# Fitting an antibody to a PqqD family protein

The site on this PqqD family protein from Polyangiaceae poses a mixed chemical problem. An exposed strand offers backbone hydrogen bonds and aromatic rings, while a neighboring helix sets acidic side chains beside hydrophobic ones. The binder, an antibody Fv, must accommodate both.

Target: MTEPRLPRPNPQVLFTELDDGTGVLLHLDTKFYFTLNAAAVIVWKSLAEPIAEPGVIAERITSLFRVDRETAARDVDSVLREMLEDGLVLPA

Starting Fv: VH: QITLKESGPTLVKPTQTLTLTCTVSGFSLTENHVHWIRQPPGKALEWLGVISASGIIKYNAAFMSRLTITKDNSKNQVVLTMNNMDPVDTATYYCARRESYTYWIDYWGQGTLVTVSS VL: DIQMTQSPSSLSASVGDRVTITCKASQDVDDDLAWYQQKPGKAPKLLIYDATSRFTGVPDRFSGSGYGTDFTFTISSLQPEDIATYFCQQYYGLSYTFGQGTKLEIK

Backbone model:
Amino acid sequence: MTEPRLPRPNPQVLFTELDDGTGVLLHLDTKFYFTLNAAAVIVWKSLAEPIAEPGVIAERITSLFRVDRETAARDVDSVLREMLEDGLVLPA
Amino acid sequence: QITLKESGPTLVKPTQTLTLTCTVSGFSLTENHVHWIRQPPGKALEWLGVISASGIIKYNAAFMSRLTITKDNSKNQVVLTMNNMDPVDTATYYCARRESYTYWIDYWGQGTLVTVSS
Amino acid sequence: DIQMTQSPSSLSASVGDRVTITCKASQDVDDDLAWYQQKPGKAPKLLIYDATSRFTGVPDRFSGSGYGTDFTFTISSLQPEDIATYFCQQYYGLSYTFGQGTKLEIK
Repeated sequence: MTEPRLPRPNPQVLFTELDDGTGVLLHLDTKFYFTLNAAAVIVWKSLAEPIAEPGVIAERITSLFRVDRETAARDVDSVLREMLEDGLVLPA
Repeated sequence: QITLKESGPTLVKPTQTLTLTCTVSGFSLTENHVHWIRQPPGKALEWLGVISASGIIKYNAAFMSRLTITKDNSKNQVVLTMNNMDPVDTATYYCARRESYTYWIDYWGQGTLVTVSS
Repeated sequence: DIQMTQSPSSLSASVGDRVTITCKASQDVDDDLAWYQQKPGKAPKLLIYDATSRFTGVPDRFSGSGYGTDFTFTISSLQPEDIATYFCQQYYGLSYTFGQGTKLEIK
């Protein structure tokens, strides 16, 4: 069985983390500006690590926020899909 | 039944900050996106931005320096803040729903007219 | 941004007439196009999505066609309650953009 690989941050996207744990993304090619809540920042930063599956990211979300594991897993999947749609991350 | 309702001031002065609240019912903000769109009198609708089900916010580049969109999933509220209002920002402001996994907007609020005048 | 140009800007027609409105995109938008009806003082209502698909509860007299840059919205037999402004909207790009609208009146 082959596990799905996580997408990678698009190198044309600039990330700035704010003091409150939220973040800003600027897509240099499209010029679109995005803001990320604290959970989405954790997802974004995790993509730069050698992570084997989305479940590891979901566990981080569960440990840092008051959400159950199933909700965290769905939220991570939703964040990744949305980042793919907007060109913020690239397919593996 | 799916509803969205915009509330906030109907008159603001130039340079002031506009804050509008969209209160939703009949769907979850964790499974749906909410768009903000405005319509200046006699002109085309203008898309302002979207806050996604997951909380990612995308802004129209023309407005991004003045806009903030936030939400509270438990209160069923989405908030638009627009700084440095000008008379050209006079418009009817709408919030509208898009389901996750779709790309079209299906349900709109009734709109609220905001007049920017001294 | 992808510009959406509608024509005509207004038209008058009689009950029972076939009405046709066109929308042209400045670039290819595939079938990522919606048509809305907006009655005076009311919010837009979705009629057609993905260029040709009728939204729930929309009468059969409303239809859409086209792909790419050229799109057509048709009312096959105009009814008195169809007085409204009609807008196209693309959702192919990262920004959503709208046509300027077509005001439809009954003679």

Binder residues are marked HC (heavy chain) or LC (light chain) and numbered sequentially along each chain; unmarked residues belong to the target. Initially, the second HC binding loop pairs with the strand at Y33 and T35, while the third loops of both chains meet the helix. All structures and binding changes here are computed, not measured. Each trial modifies the working design, the best so far.

## Trial 1: HC A53G + HC G55N

HC A53 grazes E82, and HC G55 brushes T35 and N37. According to the prediction, these mutations make the binder worse at holding the target. The variant cannot be placed reliably; relocating a glycine may disturb the loop's turn.

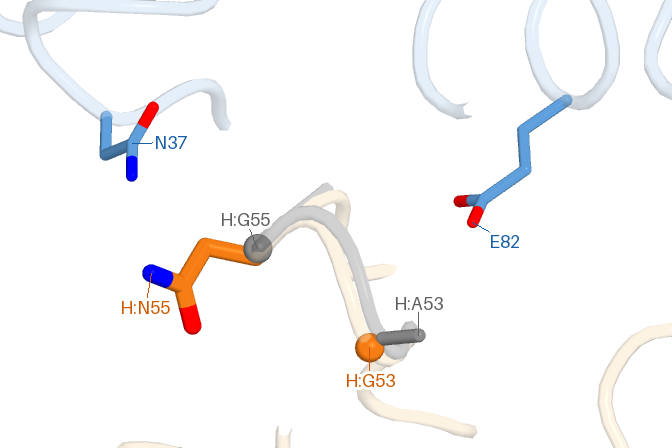
HC A53G + HC G55N near N37 and E82, with old side chains gray, new ones orange and target residues blue. These views use one predicted model apiece and draw its polar contacts as dashes; the text counts only contacts that most of the models share.

## Trial 2: HC I56Y + HC I57R

HC I56 rests against L36 and M83, while HC I57 hydrogen-bonds to T35, backbone to backbone. The pair appears to impair predicted binding. The new geometry is uncertain, but tyrosine may be too bulky for this hydrophobic patch.

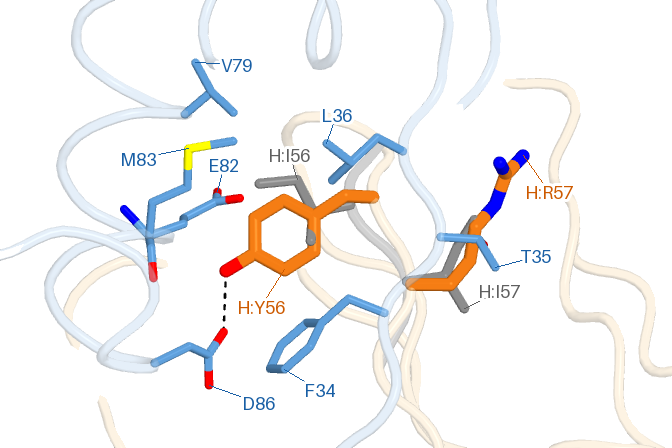
HC I56Y + HC I57R beside T35, L36 and M83.

## Trial 3: HC I57T + HC K58L

HC I57 pairs with T35; HC K58 lies across F32 and F34 and forms a salt bridge with D86. In the model, the variant performs far worse than the working design. No dependable arrangement emerges. Leucine cannot form the salt bridge, a plausible cost, though threonine may contribute.

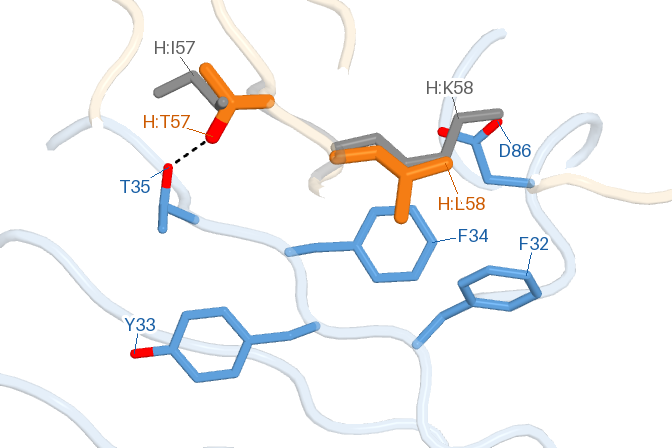
HC I57T + HC K58L with F32, F34, T35 and D86.

## Trial 4: HC S52R + LC S95G

HC S52 hydrogen-bonds to E82, and LC S95 leans on F32. When these mutations are introduced, the predicted complex is much tighter, and both are carried forward.

HC R52 extends along E82 to form salt bridges with E85 and D86. LC G95 only skims F32, which now meets HC W47. HC I56 gains contact with A40, and HC S54 adds a backbone hydrogen bond with E82. Arginine probably complements the acidic helix while glycine makes room, but their contributions are not separated.

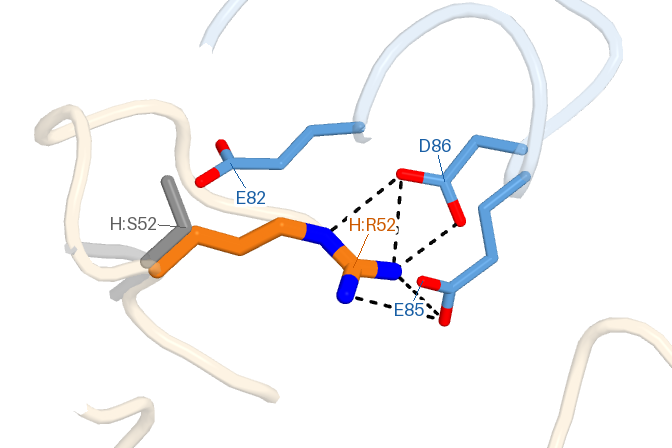
HC S52R with E82, E85 and D86.

## Trial 5: HC R98S

In the working design, HC R98 forms a salt bridge with E85. The serine variant is expected to bind much less strongly. Serine makes no lasting target contact. Although HC Y103 gains a hydrogen bond to E85, HC H33 loses its packing against E82, and HC I56 leaves A40. The arginine likely supplies charge and helps seat the surrounding loops.

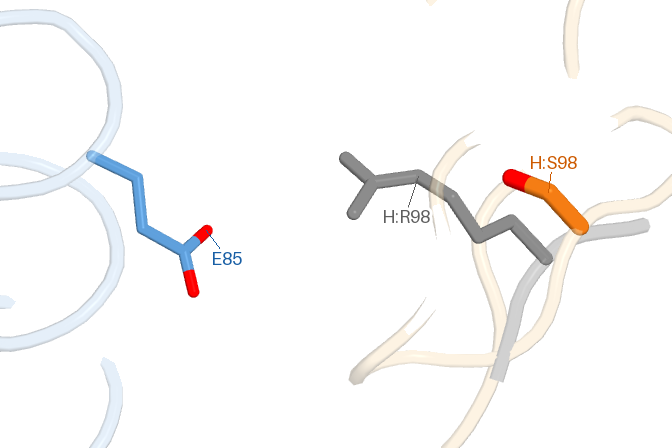
HC R98S near E85.

## Trial 6: LC L94D

LC L94 contacts T30, F32 and D86. According to the prediction, aspartate makes the binder about equally good at holding the target, so leucine stays. LC D94 merely brushes F32, suggesting that leucine's packing contributes little.

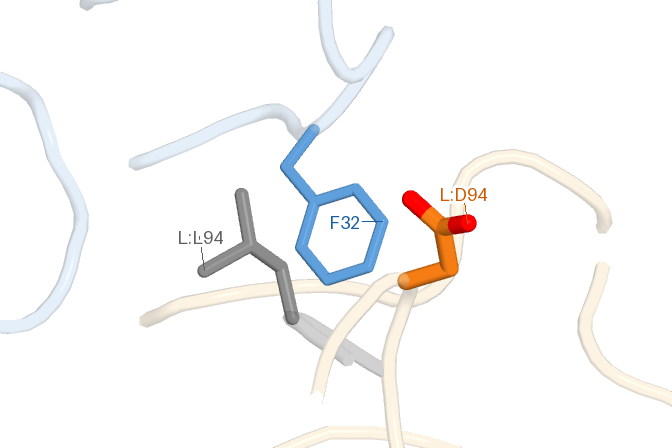
LC L94D near F32, with the old binder superimposed on the new pose.

## Trial 7: LC G95P

LC G95 lies just within reach of F32. Proline appears to impair predicted binding severely. Its contacts are uncertain, but its ring may crowd F32 or forbid a backbone shape that the loop needs.

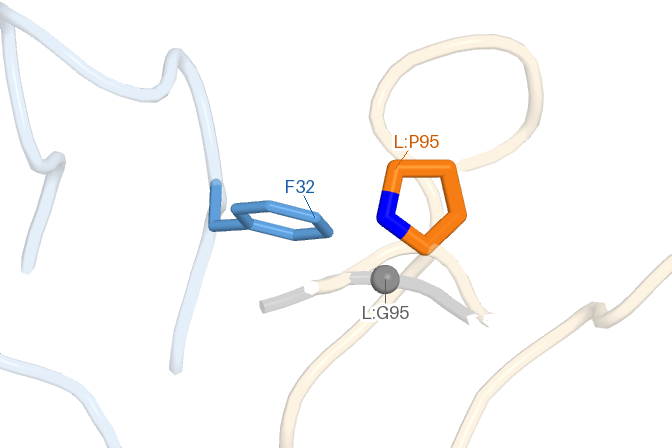
LC G95P near F32, with the variant superimposed on the earlier pose.

## Trial 8: HC G55E + LC G95P

HC G55 lightly touches T35 and N37, as LC G95 does F32. The modelled variant performs far worse than the working design and has no reliable placement. Proline alone already carries a large penalty, so the glutamate's effect cannot be read.

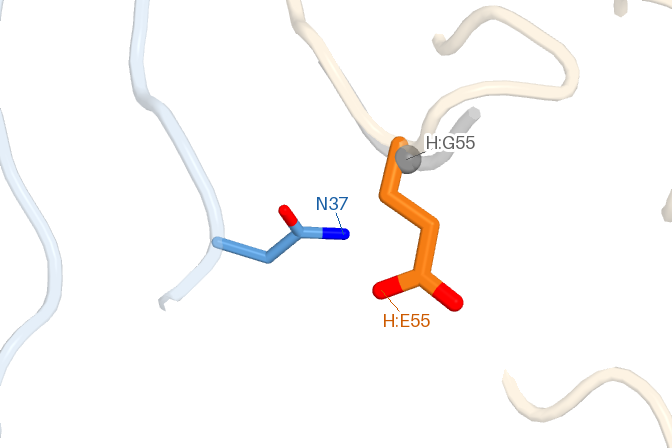
HC G55E near N37, with the variant superimposed on the earlier pose.

## Trial 9: HC I57V

HC I57 pairs with T35 through its backbone. With valine introduced, the predicted complex is tighter, and the mutation is kept. The same pairing persists, so the contacts do not explain the gain. Both residues are β-branched and suit a strand.

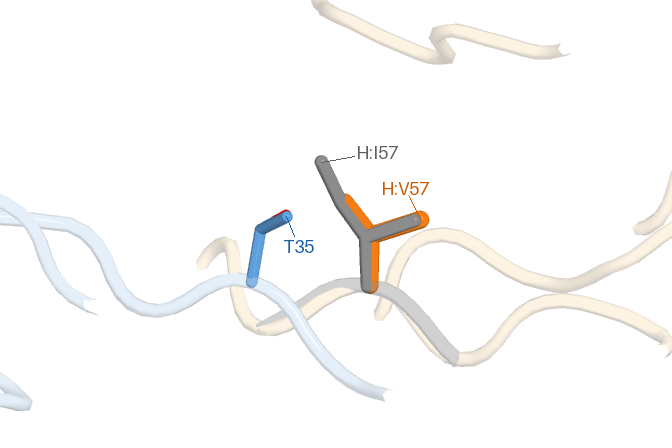
HC I57V beside T35.

## Trial 10: HC R52S + HC V57I

These reversions replace HC R52, which bridges to E85 and D86, and HC V57, which pairs with T35. The variant is expected to bind less strongly. Serine hydrogen-bonds to E82 and the strand pairing survives. However, HC R98 loses its salt bridge, HC I56 its A40 contact, and HC S54 its backbone bond with E82. Reduced charge pairing and the loss of valine may both matter.

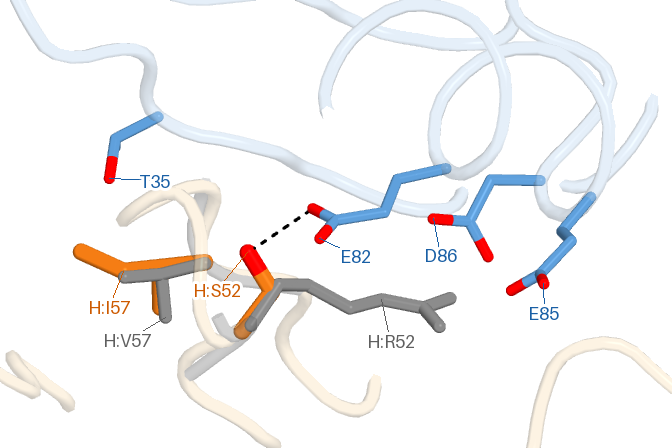
HC R52S + HC V57I with T35, E82, E85 and D86.

## Trial 11: HC K58N + LC L94I

HC K58 spans F32, F34 and D86; LC L94 meets T30, F32 and D86. According to the prediction, the pair makes the binder much worse at holding the target. Asparagine retains the aromatic contacts and hydrogen-bonds to the Y33 backbone, while isoleucine trades T30 for F34. Since LC position 94 tolerates even aspartate, the lost salt bridge to D86 is the likelier cause.

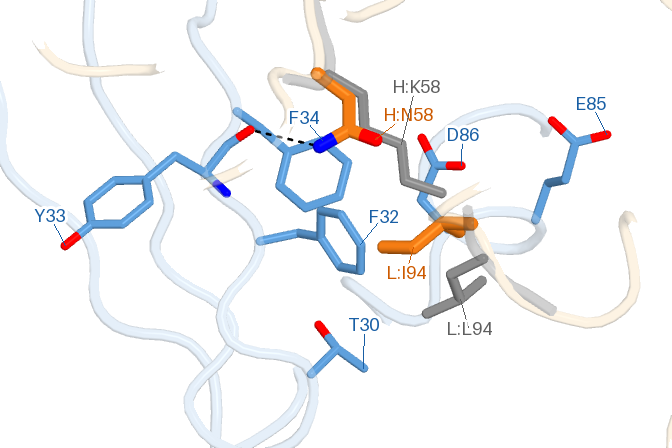
HC K58N + LC L94I with F32, Y33, F34 and D86.

## Trial 12: HC R52M + HC I56L

HC R52 engages the acidic helix, and HC I56 nestles among L36, A40 and M83. These mutations appear to impair modelled binding. Methionine still lies along E82 but forms no salt bridges, and leucine contacts F34, L36 and E82. Either lost charge or shifted packing could be responsible.

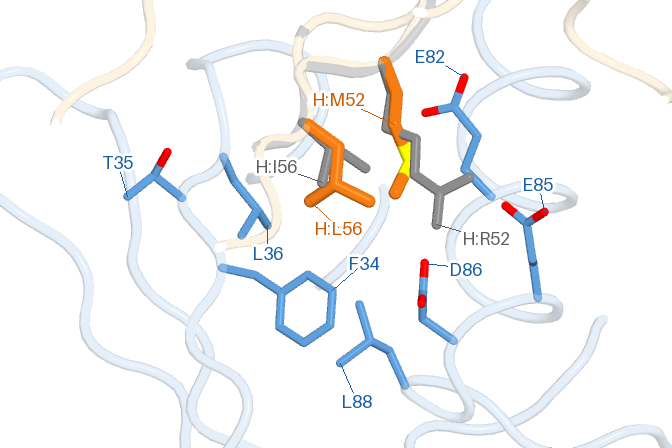
HC R52M + HC I56L with F34, L36, E82, E85 and D86.

## Trial 13: HC I56K + HC Y59V

HC I56 occupies the hydrophobic patch; HC Y59 pairs with the Y33 backbone and rests against Y33 and T35. The variant is predicted to perform far worse than the working design. Its position is unresolved, but burying a charge and removing an aromatic ring could each be costly.

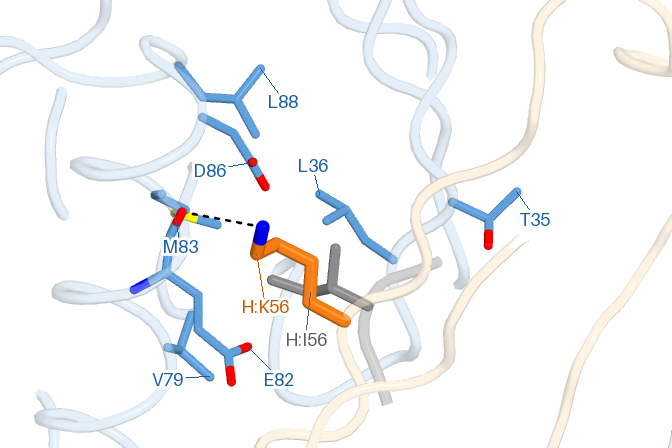
HC I56K near L36, V79 and M83.

## Trial 14: HC Y103F + LC L94R

HC Y103 lies against E85, and LC L94 touches T30, F32 and D86. With both mutations, the computed complex is tighter, and they join the working design. Phenylalanine keeps the E85 contact, while arginine retains T30 and F32. No new salt bridge appears, so the reason is unclear, though added positive charge near the acidic helix may help.

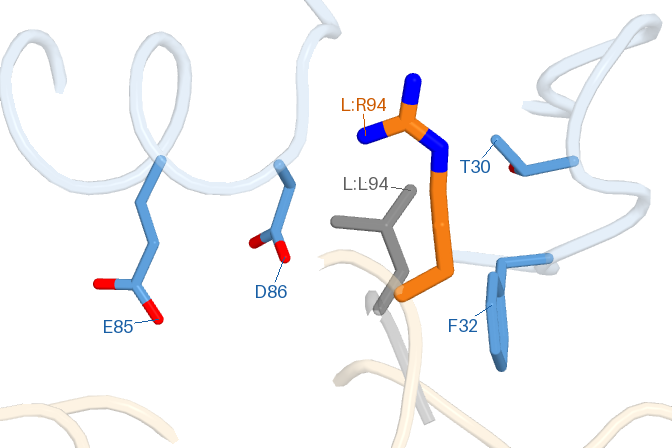
LC L94R with T30, F32, E85 and D86.

## Trial 15: HC R98A + LC G95A

HC R98 bridges to E85, and LC G95 grazes F32. The variant is expected to bind much less strongly. HC A98 has no persistent target contact, while LC A95 sits against F32. The result echoes HC R98S and points to the lost arginine, although the added LC methyl group may contribute.

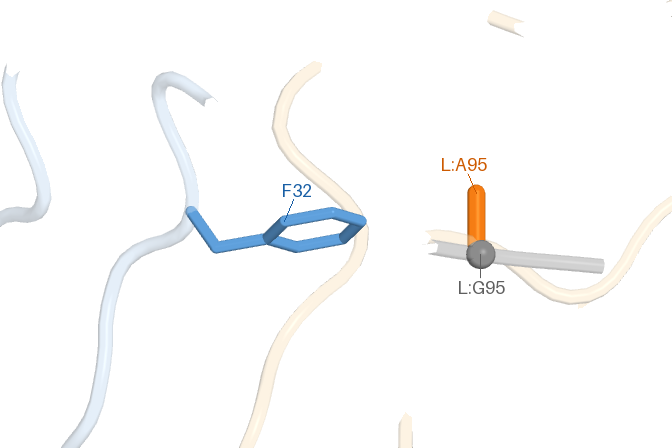
LC G95A beside F32.

## Trial 16: HC H33F + HC S54Y

HC H33 contacts E82; HC S54 touches V79 and hydrogen-bonds with N37 and E82. According to the prediction, the pair makes the binder far worse at holding the target. Phenylalanine only skims E82 and E85. Tyrosine reaches D75 and V79 and keeps the backbone bond with E82, but loses serine's other hydrogen bonds. HC A61 meets K31 as HC I56 leaves A40, suggesting that the larger rings shift the binder.

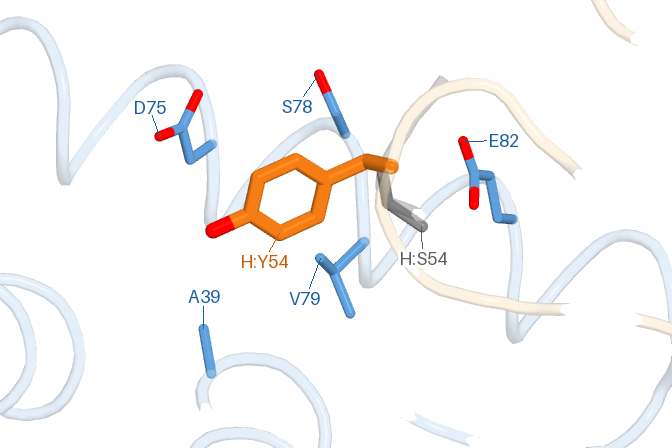
HC S54Y with D75, V79 and E82.

## Trial 17: HC R52S + HC F103S

HC R52 contacts E82, E85 and D86, and HC F103 rests on E85. The modelled variant performs on par with the working design, which is retained. HC S52 hydrogen-bonds to E82, HC S103 makes no lasting contact, HC R98 loses its salt bridge, and HC I56 leaves A40. The contacts do not explain why these losses are tolerated.

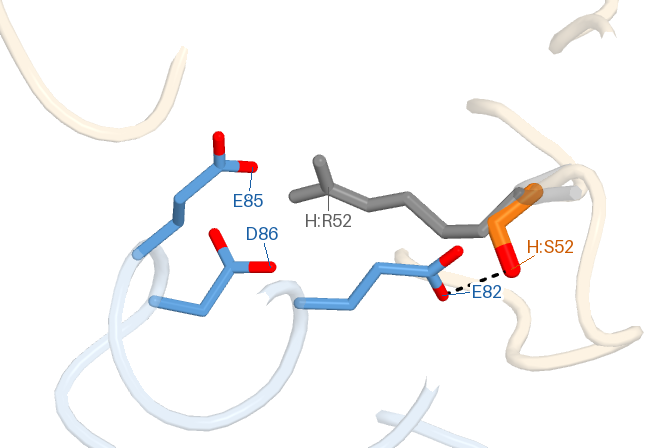
HC R52S with E82, E85 and D86.

## The resulting design

The best design carries HC S52R + HC I57V + HC Y103F + LC L94R + LC S95G. It is predicted to bind far better than the starting Fv, with a confidently modelled interface.

Final Fv: VH: QITLKESGPTLVKPTQTLTLTCTVSGFSLTENHVHWIRQPPGKALEWLGVIRASGIVKYNAAFMSRLTITKDNSKNQVVLTMNNMDPVDTATYYCARRESYTFWIDYWGQGTLVTVSS VL: DIQMTQSPSSLSASVGDRVTITCKASQDVDDDLAWYQQKPGKAPKLLIYDATSRFTGVPDRFSGSGYGTDFTFTISSLQPEDIATYFCQQYYGRGYTFGQGTKLEIK

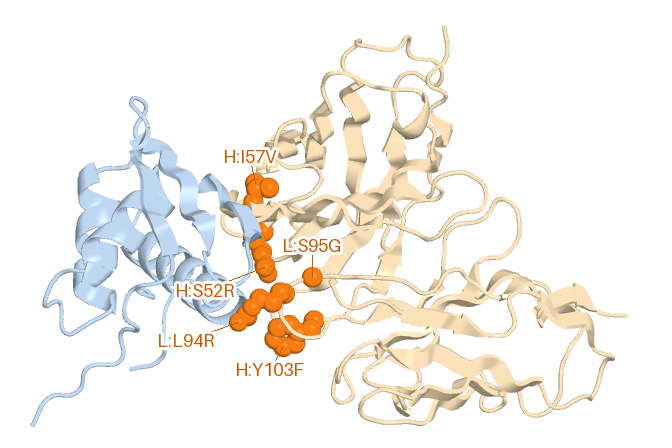
The whole final complex, with the target pale blue, the binder pale orange and mutated side chains as orange spheres.

## What this target wants

Along the strand, the predictions favor backbone pairing with T35 and Y33, using valine at HC 57 and retaining tyrosine at HC 59. Nearby, they favor isoleucine at HC 56 against L36, A40 and M83, and a small hydrogen-bonding residue at HC 54.

At the acidic helix, they favor long, positive side chains: HC K58 for D86, and HC R98 for E85. HC R52 reaches both acids, although it is dispensable when HC 103 also becomes serine. Beside F32, glycine suits LC 95, while LC 94 accepts varied chemistry.

The clearest changes to avoid, each tested alone, are serine at HC 98 and proline at LC 95. Paired mutations argue more tentatively against neutralizing HC K58, replacing HC G55, enlarging HC S54, or putting bulk or charge at HC 56.